The binder covered a surface made mostly of loops on the RlpA-like protein double-psi beta-barrel domain-containing protein from Bdelloidea. The site combined the target's largely hydrophobic N-terminal segment, proline-containing loops, and a few charged residues on a helix and a strand.

Target sequence: MLFSLIVAVGYTACGTLHSRFDMVAALNAPQFDPHTPNGNPNKNSLCNRRMRVQGPSGSVDVAIVDRCPVCKTGDVDLNEAAFAKIGSTSAGRIRIRWHWL

The starting design was a 90-residue minibinder: DDAAAAEDPGAVPITISPRRLRRFLRVARRAARRLGRRRVRLLSHRAYREPYGGLRLRLRVRLGPRTAHVFFDYDGGPILSMQLAIEPPQ

The predicted pose of the binder on its target:
């Protein structure tokens, strides 16, 4: 998993603006992009769908609001607040498992 | 690492005009300023049509001591989304 910043000014793939305190995540592009209709990511059917992410220090539920263009299949890029629930932020990158809710 | 673009085998390279590129770069600079980064230097760019029907522009930029990638989705005019990914520190 690769850390990235959620884009300010409402340009997330789902078209929403979020703070660093929101329990949200970006889904890897290989799994997100096939659900984007007619090249408009704001209309992606995975937008706002929730998943449970399990890490070394527990689990957290997040909503998908963005795409992670630099991620590999299976990766999820958690917002800062969500990451802190399941692992040490000093670790940078951690192993996770997740499933849709 | 450019894994998402590299894993998009149907992507077709396209040309973006210098005028449009400057416009996208201005948007990227505004976003970087909101993150407290004042100096943005364009290192490279690539535009392409992705297989699901959209146009994309990827910028590789220097943000002070860091390198970042800015990804845009657009439909020939308006910007539909932008992601900024900062490369991890050394």
């Amino acid at each position: 998993m690769l850390f990235s910043l959620i884009v300010a000014v409402g340009y997330t793939a789902c078209g929403t603006l979020h703070s660093r305190f929101d329990m949200v995540a970006a889904l890897n592009a290989p799994q997100f992009d096939p659900h984007t209709p007619n090249g408009n990511p704001n209309k992606n059917s995975l937008c706002n769908r929730r998943m449970r992410v399990q890490g070394p220090s527990g689990s957290v539920d997040v909503a998908i609001v963005d795409r992670c263009p630099v991620c590999k299949t299976g990766d999820v890029d958690l917002n800062e607040a969500a990451f802190a629930k399941i692992g040490s932020t000093s670790a940078g990158r951690i192993r996770i498992r997740w499933h849709w809710l | 690492d450019d894994a998402a673009a590299a894993e998009d085998p149907g992507a077709v390279p396209i040309t973006i005009s210098p005028r449009r590129l400057r416009r996208f770069l201005r948007v990227a600079r505004r976003a970087a300023r909101r993150l407290g980064r004042r100096r943005v230097r364009l290192l490279s760019h690539r535009a392409y049509r992705e297989p699901y029907g959209g146009l994309r522009l990827r910028l590789r930029v220097r943000l002070g001591p860091r390198t970042a990638h800015v990804f845009f989705d657009y439909d020939g005019g308006p910007i539909l989304s932008m992601q900024l990914a900062i490369e991890p520190p050394q």

All structures and outcomes here were computed, so each verdict reflects a predicted interface and no measured affinity. Each variant was built on, and compared with, the best design up to that point, called the working design. Mutations always refer to the binder.

## Variant 1: Y52E

Variant Y52E, scored against the target, showed a loss in predicted affinity. In a binder loop, Y52 had rested against target D33 and P34 and shared a backbone hydrogen bond with target G39. The variant could not be placed reliably, possibly because glutamate brought a negative charge close to target D33. The starting design was kept.

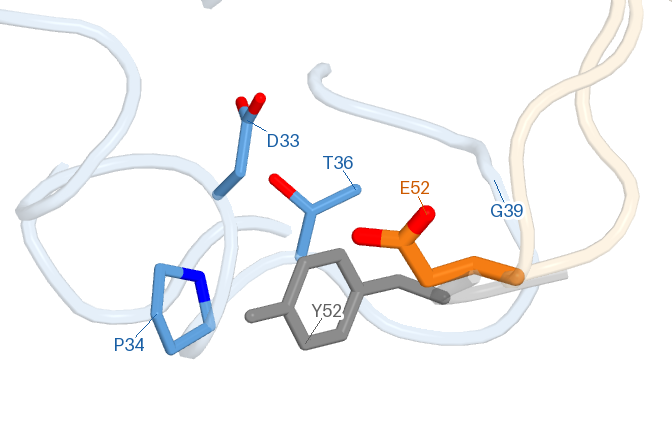
Y52E near target D33, P34 and G39, with the old side chain gray, the new one orange and target residues blue. Dashes in these pictures mark polar contacts in a single prediction; the text follows the consensus of the predictions, so the two can differ.

## Variant 2: F71G and L80E

Consider F71G with L80E, which greatly worsened predicted binding. Binder F71, on strand 3, had covered target P69 and V70, while binder L80, on strand 4, lay against target N40 and P41. No dependable complex emerged, and the pair was dropped. Removing a ring and charging a hydrophobic contact could each have been costly, but their effects were not separated.

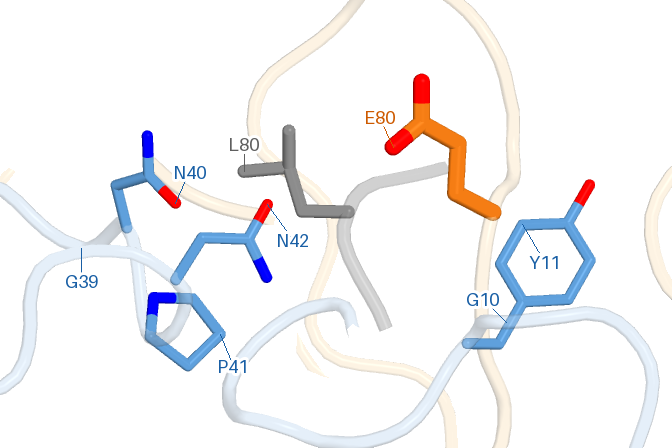
L80E laid onto the earlier design's pose, near target N40, P41 and N42.

## Variant 3: E7R and R56E

Think of E7R with R56E as a large downgrade to modelled binding. Binder E7, in helix 1, had made no steady contact, but R56, on binder strand 2, had formed a salt bridge with target D33. Reversing that charge plausibly turned attraction into repulsion, although E7R may have contributed. The binder's placement became uncertain, and neither mutation was kept.

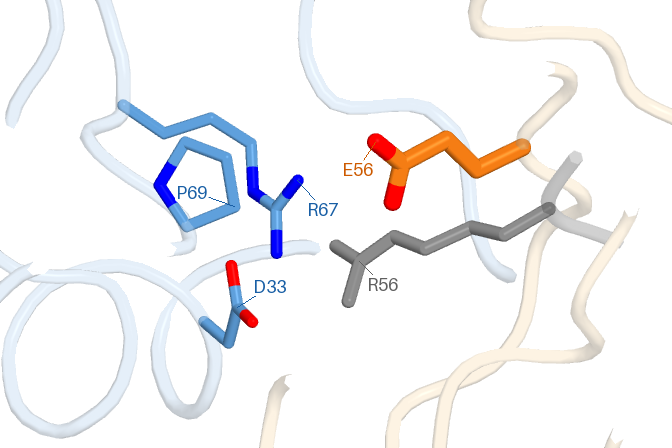
R56E beside target D33, R67 and P69.

## Variant 4: R56Y

When introduced into this binder, R56Y severely impaired predicted binding and was discarded. Tyrosine would have relieved the like-charge pairing of binder R56 with target R67, but could not preserve the salt bridge to target D33. The lack of a convincing docked arrangement suggested that the bridge was worth more than the relief.

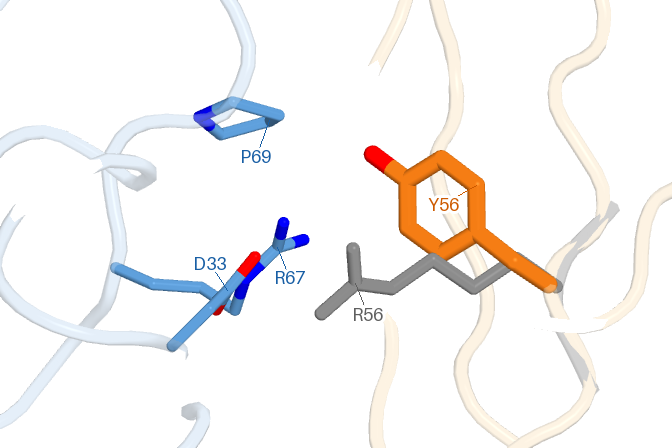
R56Y superimposed on the earlier design's pose, with target D33, R67 and P69.

## Variant 5: F71L and Q83Y

The variant carrying F71L and Q83Y showed a large loss in computed affinity. Binder Q83, on strand 4, had hydrogen-bonded to target D66 and joined binder F71 against target P69. Leucine may have covered too little, or tyrosine may have been too bulky for the polar contact. Without a reliable complex the cause stayed open, and both were set aside.

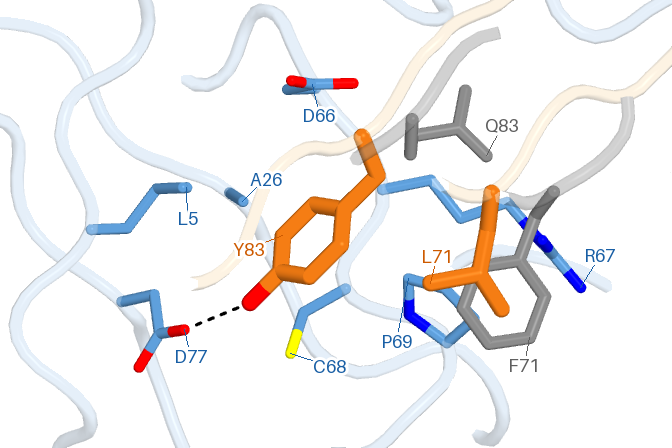
Q83Y and F71L around target D66, R67 and P69.

## Variant 6: A5I and S81F

Consider A5I with S81F, which sharply weakened expected binding. In the binder, A5 on helix 1 had only grazed target P69, whereas S81 on strand 4 sat against target A13. A phenyl ring might not have fitted where a small serine did, though the variant had no trustworthy placement and the pair left the blame unassigned. The working design stood.

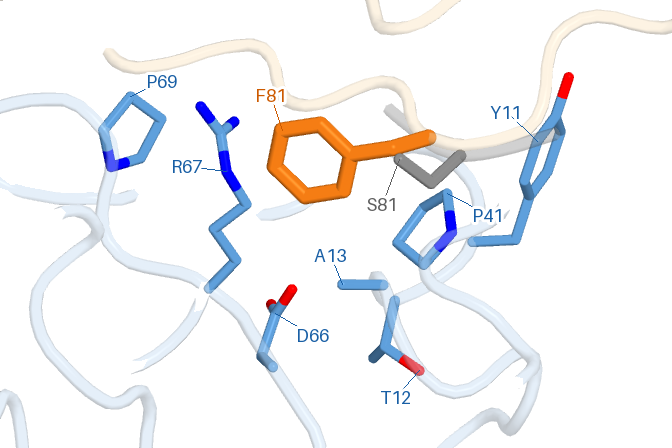
S81F among target Y11, T12, A13 and P41.

## Variant 7: D73Q

Think of D73Q as a downgrade to predicted binding. Binder D73, on strand 3, had touched target P41 and formed a salt bridge with target R67. Glutamine is longer and uncharged, so either poorer fit or lost attraction could explain why the modelled binder no longer settled clearly. Aspartate was retained.

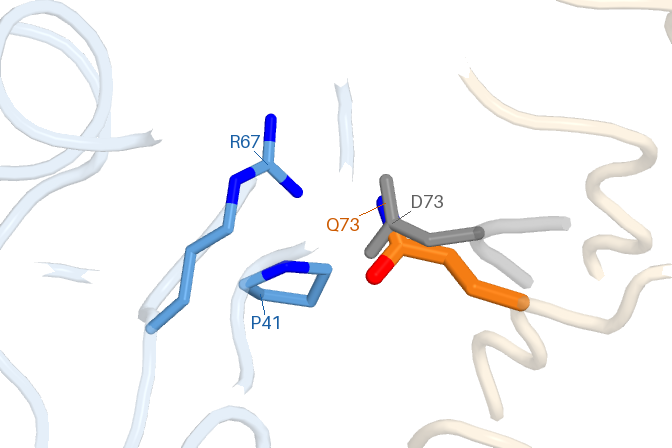
D73Q next to target P41 and R67.

## Variant 8: I79M

When introduced into this binder, I79M greatly impaired modelled binding. I79, in the binder loop before strand 4, had leaned on target Y11. Methionine is also hydrophobic, though more flexible, yet the complex became uncertain. The contacts did not explain so large a loss, and isoleucine stayed.

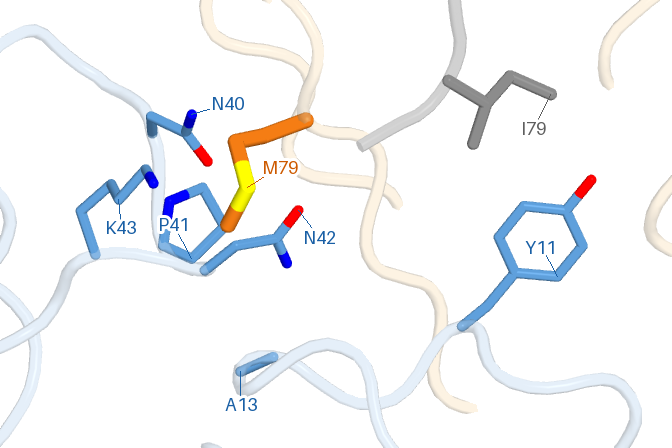
I79M laid onto the earlier design's pose, near target Y11, A13 and N42.

## Variant 9: Y52H and I86F

The variant combining Y52H and I86F showed a large gain in predicted affinity and became the working design. Binder H52 kept the backbone hydrogen bond to target G39, with less packing than tyrosine had made. On binder strand 4, I86 had touched target L5, whereas F86 lay against target I6 and formed a backbone hydrogen bond with target S4.

Binder L84 also gained a backbone hydrogen bond to target I6, and binder H69 and A85 met target F3. Binder R34 lost its packing against target V9, while binder E50 was no longer close to the like-charged target D33. The target's N-terminal segment appeared to have paired along strand 4, a plausible source of the gain, though neither mutation could be credited alone.

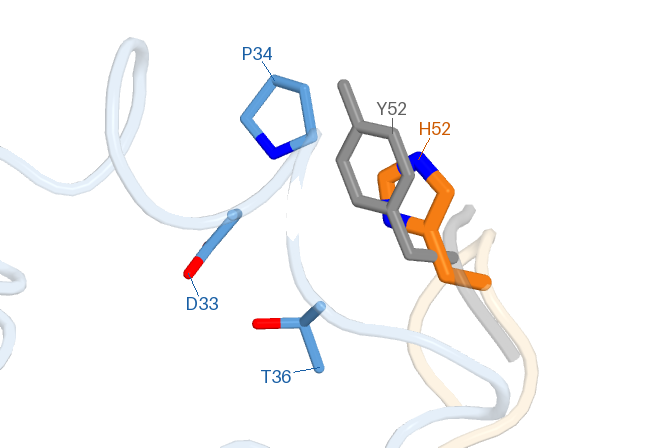
Y52H beside target D33, P34 and T36.

## Variant 10: A4K and F86R

Consider A4K with F86R, which worsened computed binding. Binder position 4, in helix 1, made no steady contact either way. Binder R86 merely brushed target M1, giving up the contacts with target S4 and I6, and binder H69 left target F3. Arginine probably suited this hydrophobic stretch poorly. Gains elsewhere, including a salt bridge from binder D73 to target R67, did not compensate, and the pair was dropped.

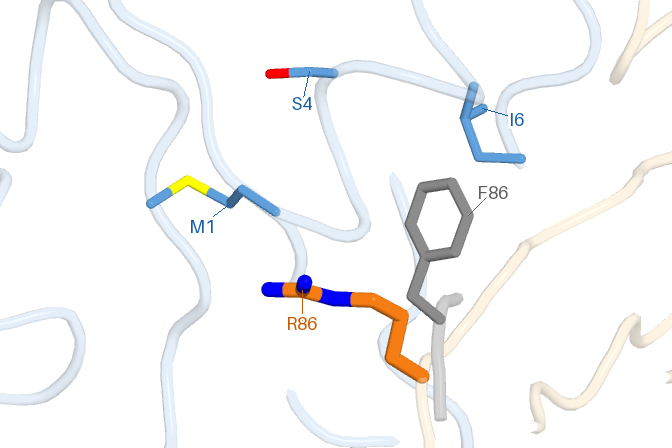
F86R with target M1, S4 and I6.

## Variant 11: R34L and F86N

Think of R34L with F86N as a large downgrade to expected binding. Binder position 34, in helix 2, only skimmed target V9 before and after, but binder N86 had no lasting contact at all. The binder shifted, gaining contacts with target Y11 and R67 while losing the backbone bond between its L84 and target I6. This again suggested, without isolating the effect, that binder F86 supported the strand pairing. Neither mutation was kept.

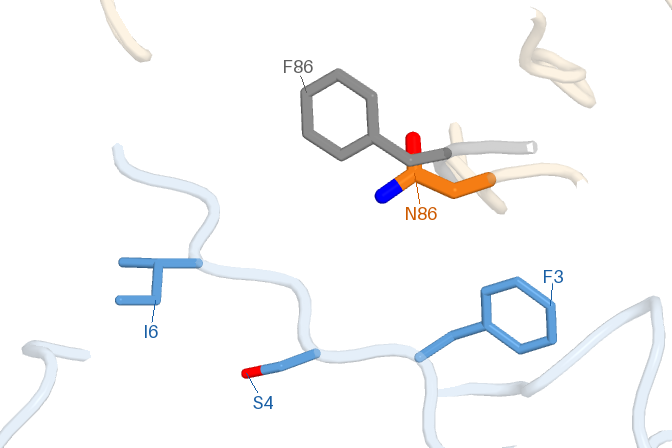
F86N near target F3, S4 and I6.

## Variant 12: P88I

When introduced into this binder, P88I improved predicted binding and was carried forward. In the binder loop after strand 4, P88 had touched target L2. Its replacement lay along target L2, F3 and S4 and made a backbone hydrogen bond with that L2. Proline has no backbone NH, so replacing it plausibly let the pairing extend. Nearby contacts adjusted too: binder L84 switched its backbone bond from target I6 to V7, and binder F86 stopped packing against target I6.

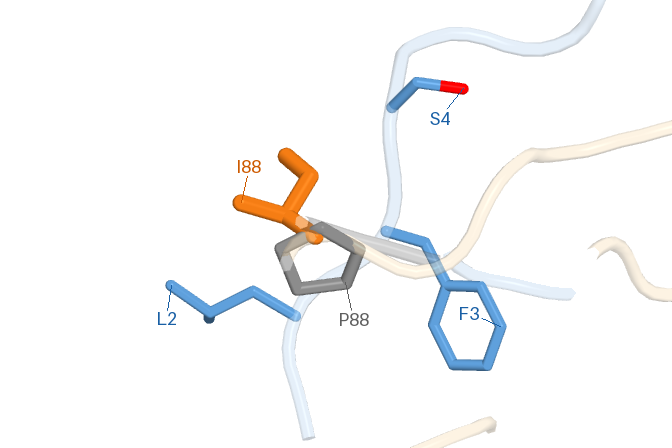
P88I alongside target L2, F3 and S4.

## Variant 13: F71M and S81P

The variant with F71M and S81P showed a large loss in modelled affinity. Methionine removed the binder's ring over target P69 and V70, and proline, replacing the serine against target A13, may have distorted binder strand 4. Either could account for the absence of a well-defined complex. The working design was unchanged.

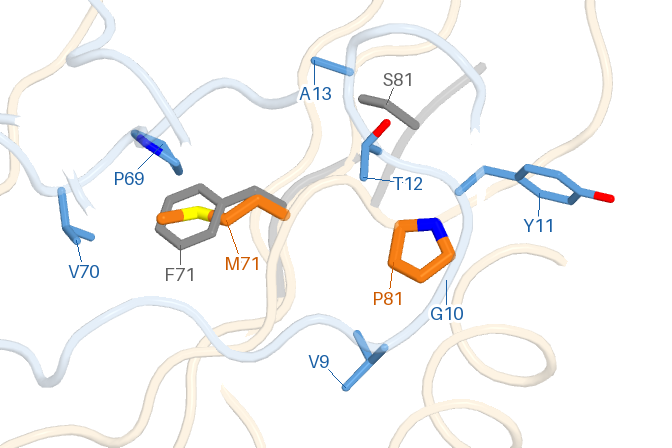
S81P and F71M overlaid on the earlier design's pose, with target Y11, A13, P69 and V70.

## Variant 14: R56H and A85D

Consider R56H with A85D, which made predicted binding much worse. Histidine, shorter and mostly neutral, was unlikely to sustain the salt bridge to target D33. Binder A85, on strand 4, had nestled among target F3, I6 and V70, where burying a charge would probably be expensive. The variant found no convincing position and was discarded.

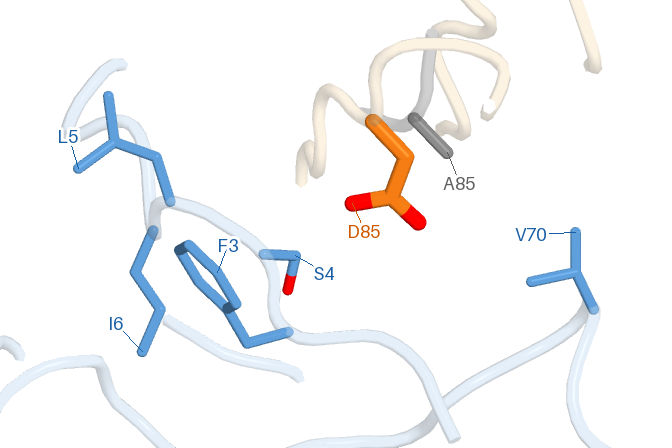
A85D among target F3, I6 and V70.

## Variant 15: A4L and H52G

Think of A4L with H52G as an upgrade to computed binding, and both entered the working design. Binder L4 still made no steady contact. Binder H52 had by then been touching target D33 as well as bonding to target G39, whereas G52 only grazed target N38 and G39. Binder A85 also lost contact with target I6. These contacts did not explain the gain. Glycine may have eased the loop, or leucine may have helped the binder's own fold.

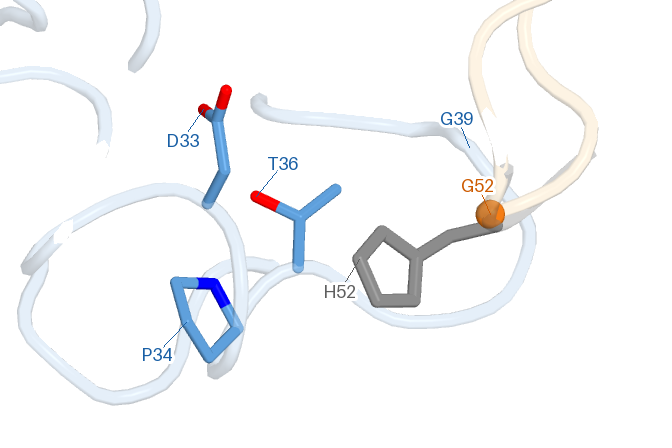
H52G near target D33, P34 and G39.

## Variant 16: L35R and S81Y

When introduced together, L35R and S81Y severely impaired expected binding. Binder L35, in helix 2, had made a hydrophobic contact with target V9 that arginine would probably serve poorly. Tyrosine again put a large ring where serine had met target A13. No reliable arrangement emerged to distinguish these explanations, and the pair was rejected.

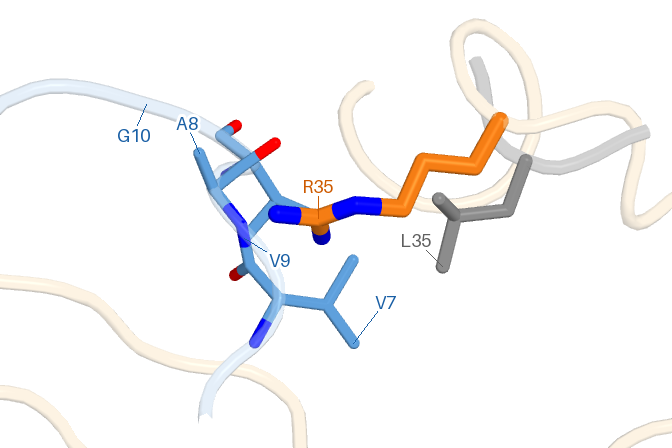
L35R laid onto the earlier design's pose, beside target V7, A8, V9 and G10.

## Variant 17: Q83K

Variant Q83K, scored against the target, showed a large loss in predicted affinity. Binder Q83 had fitted against target D66 and P69 and hydrogen-bonded to the aspartate. Lysine might seem a natural partner for that acid, yet the binder's placement became uncertain. Perhaps the site needed the amide's geometry, or nearby target R67 repelled the new charge. Glutamine was retained.

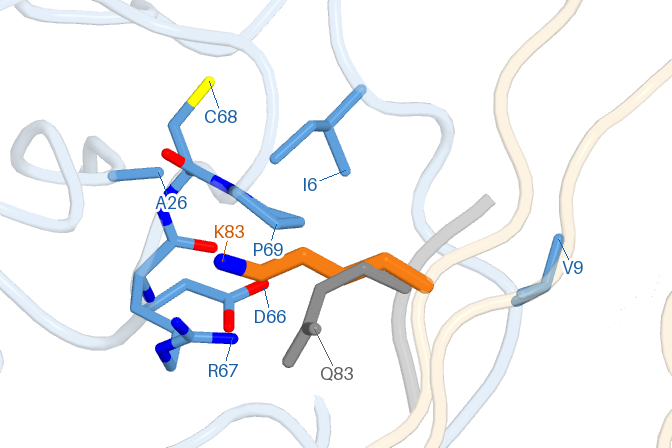
Q83K superimposed on the earlier design's pose, with target D66, R67 and P69.

## The final design and what the target favored

The best design was variant 15, which carried A4L, Y52G, I86F and P88I and had far better predicted binding than the start.

Final sequence: DDALAAEDPGAVPITISPRRLRRFLRVARRAARRLGRRRVRLLSHRAYREPGGGLRLRLRVRLGPRTAHVFFDYDGGPILSMQLAFEIPQ

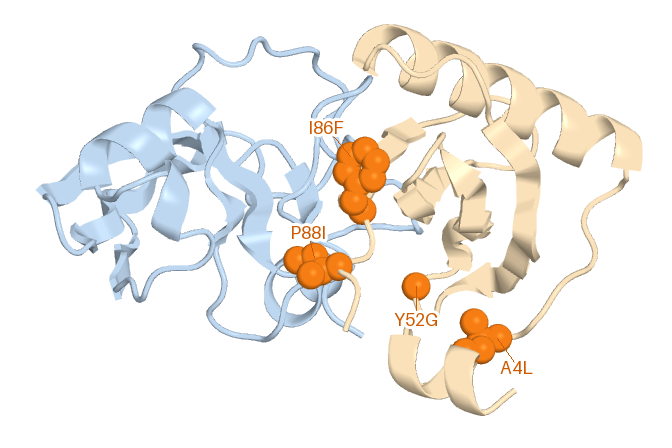
The whole final complex, with the target pale blue, the binder pale orange and side chains that differ from the start as orange spheres.

The predictions favored a binder strand running along the target's N-terminal segment, with backbone hydrogen bonds from binder M82, F86 and I88 to target Y11, S4 and L2, respectively. Isoleucine did better than proline at binder position 88, and phenylalanine at 86 fared better than charged or polar replacements, though these came with second mutations.

Around that strand, the favored designs kept hydrophobic contacts: binder F71 on target P69 and V70, binder L80 on target N40 and P41, and binder L35 on target V9. They also kept small side chains at binder S81 and A85, facing target A13 and target F3 and V70, respectively. Variants that removed the ring at binder position 71, charged the hydrophobic contacts, or put bulk or proline at binder position 81 all fared badly, always as paired mutations.

Single mutations gave the clearest advice. The predictions favored arginine at binder position 56 for target D33 and glutamine at binder position 83 for target D66. They also favored leaving binder D73 and I79 alone, although the final interface no longer showed the former's salt bridge or the latter's contact. Binder position 52 did not need a large side chain, but the predictions argued against an acid there, next to target D33.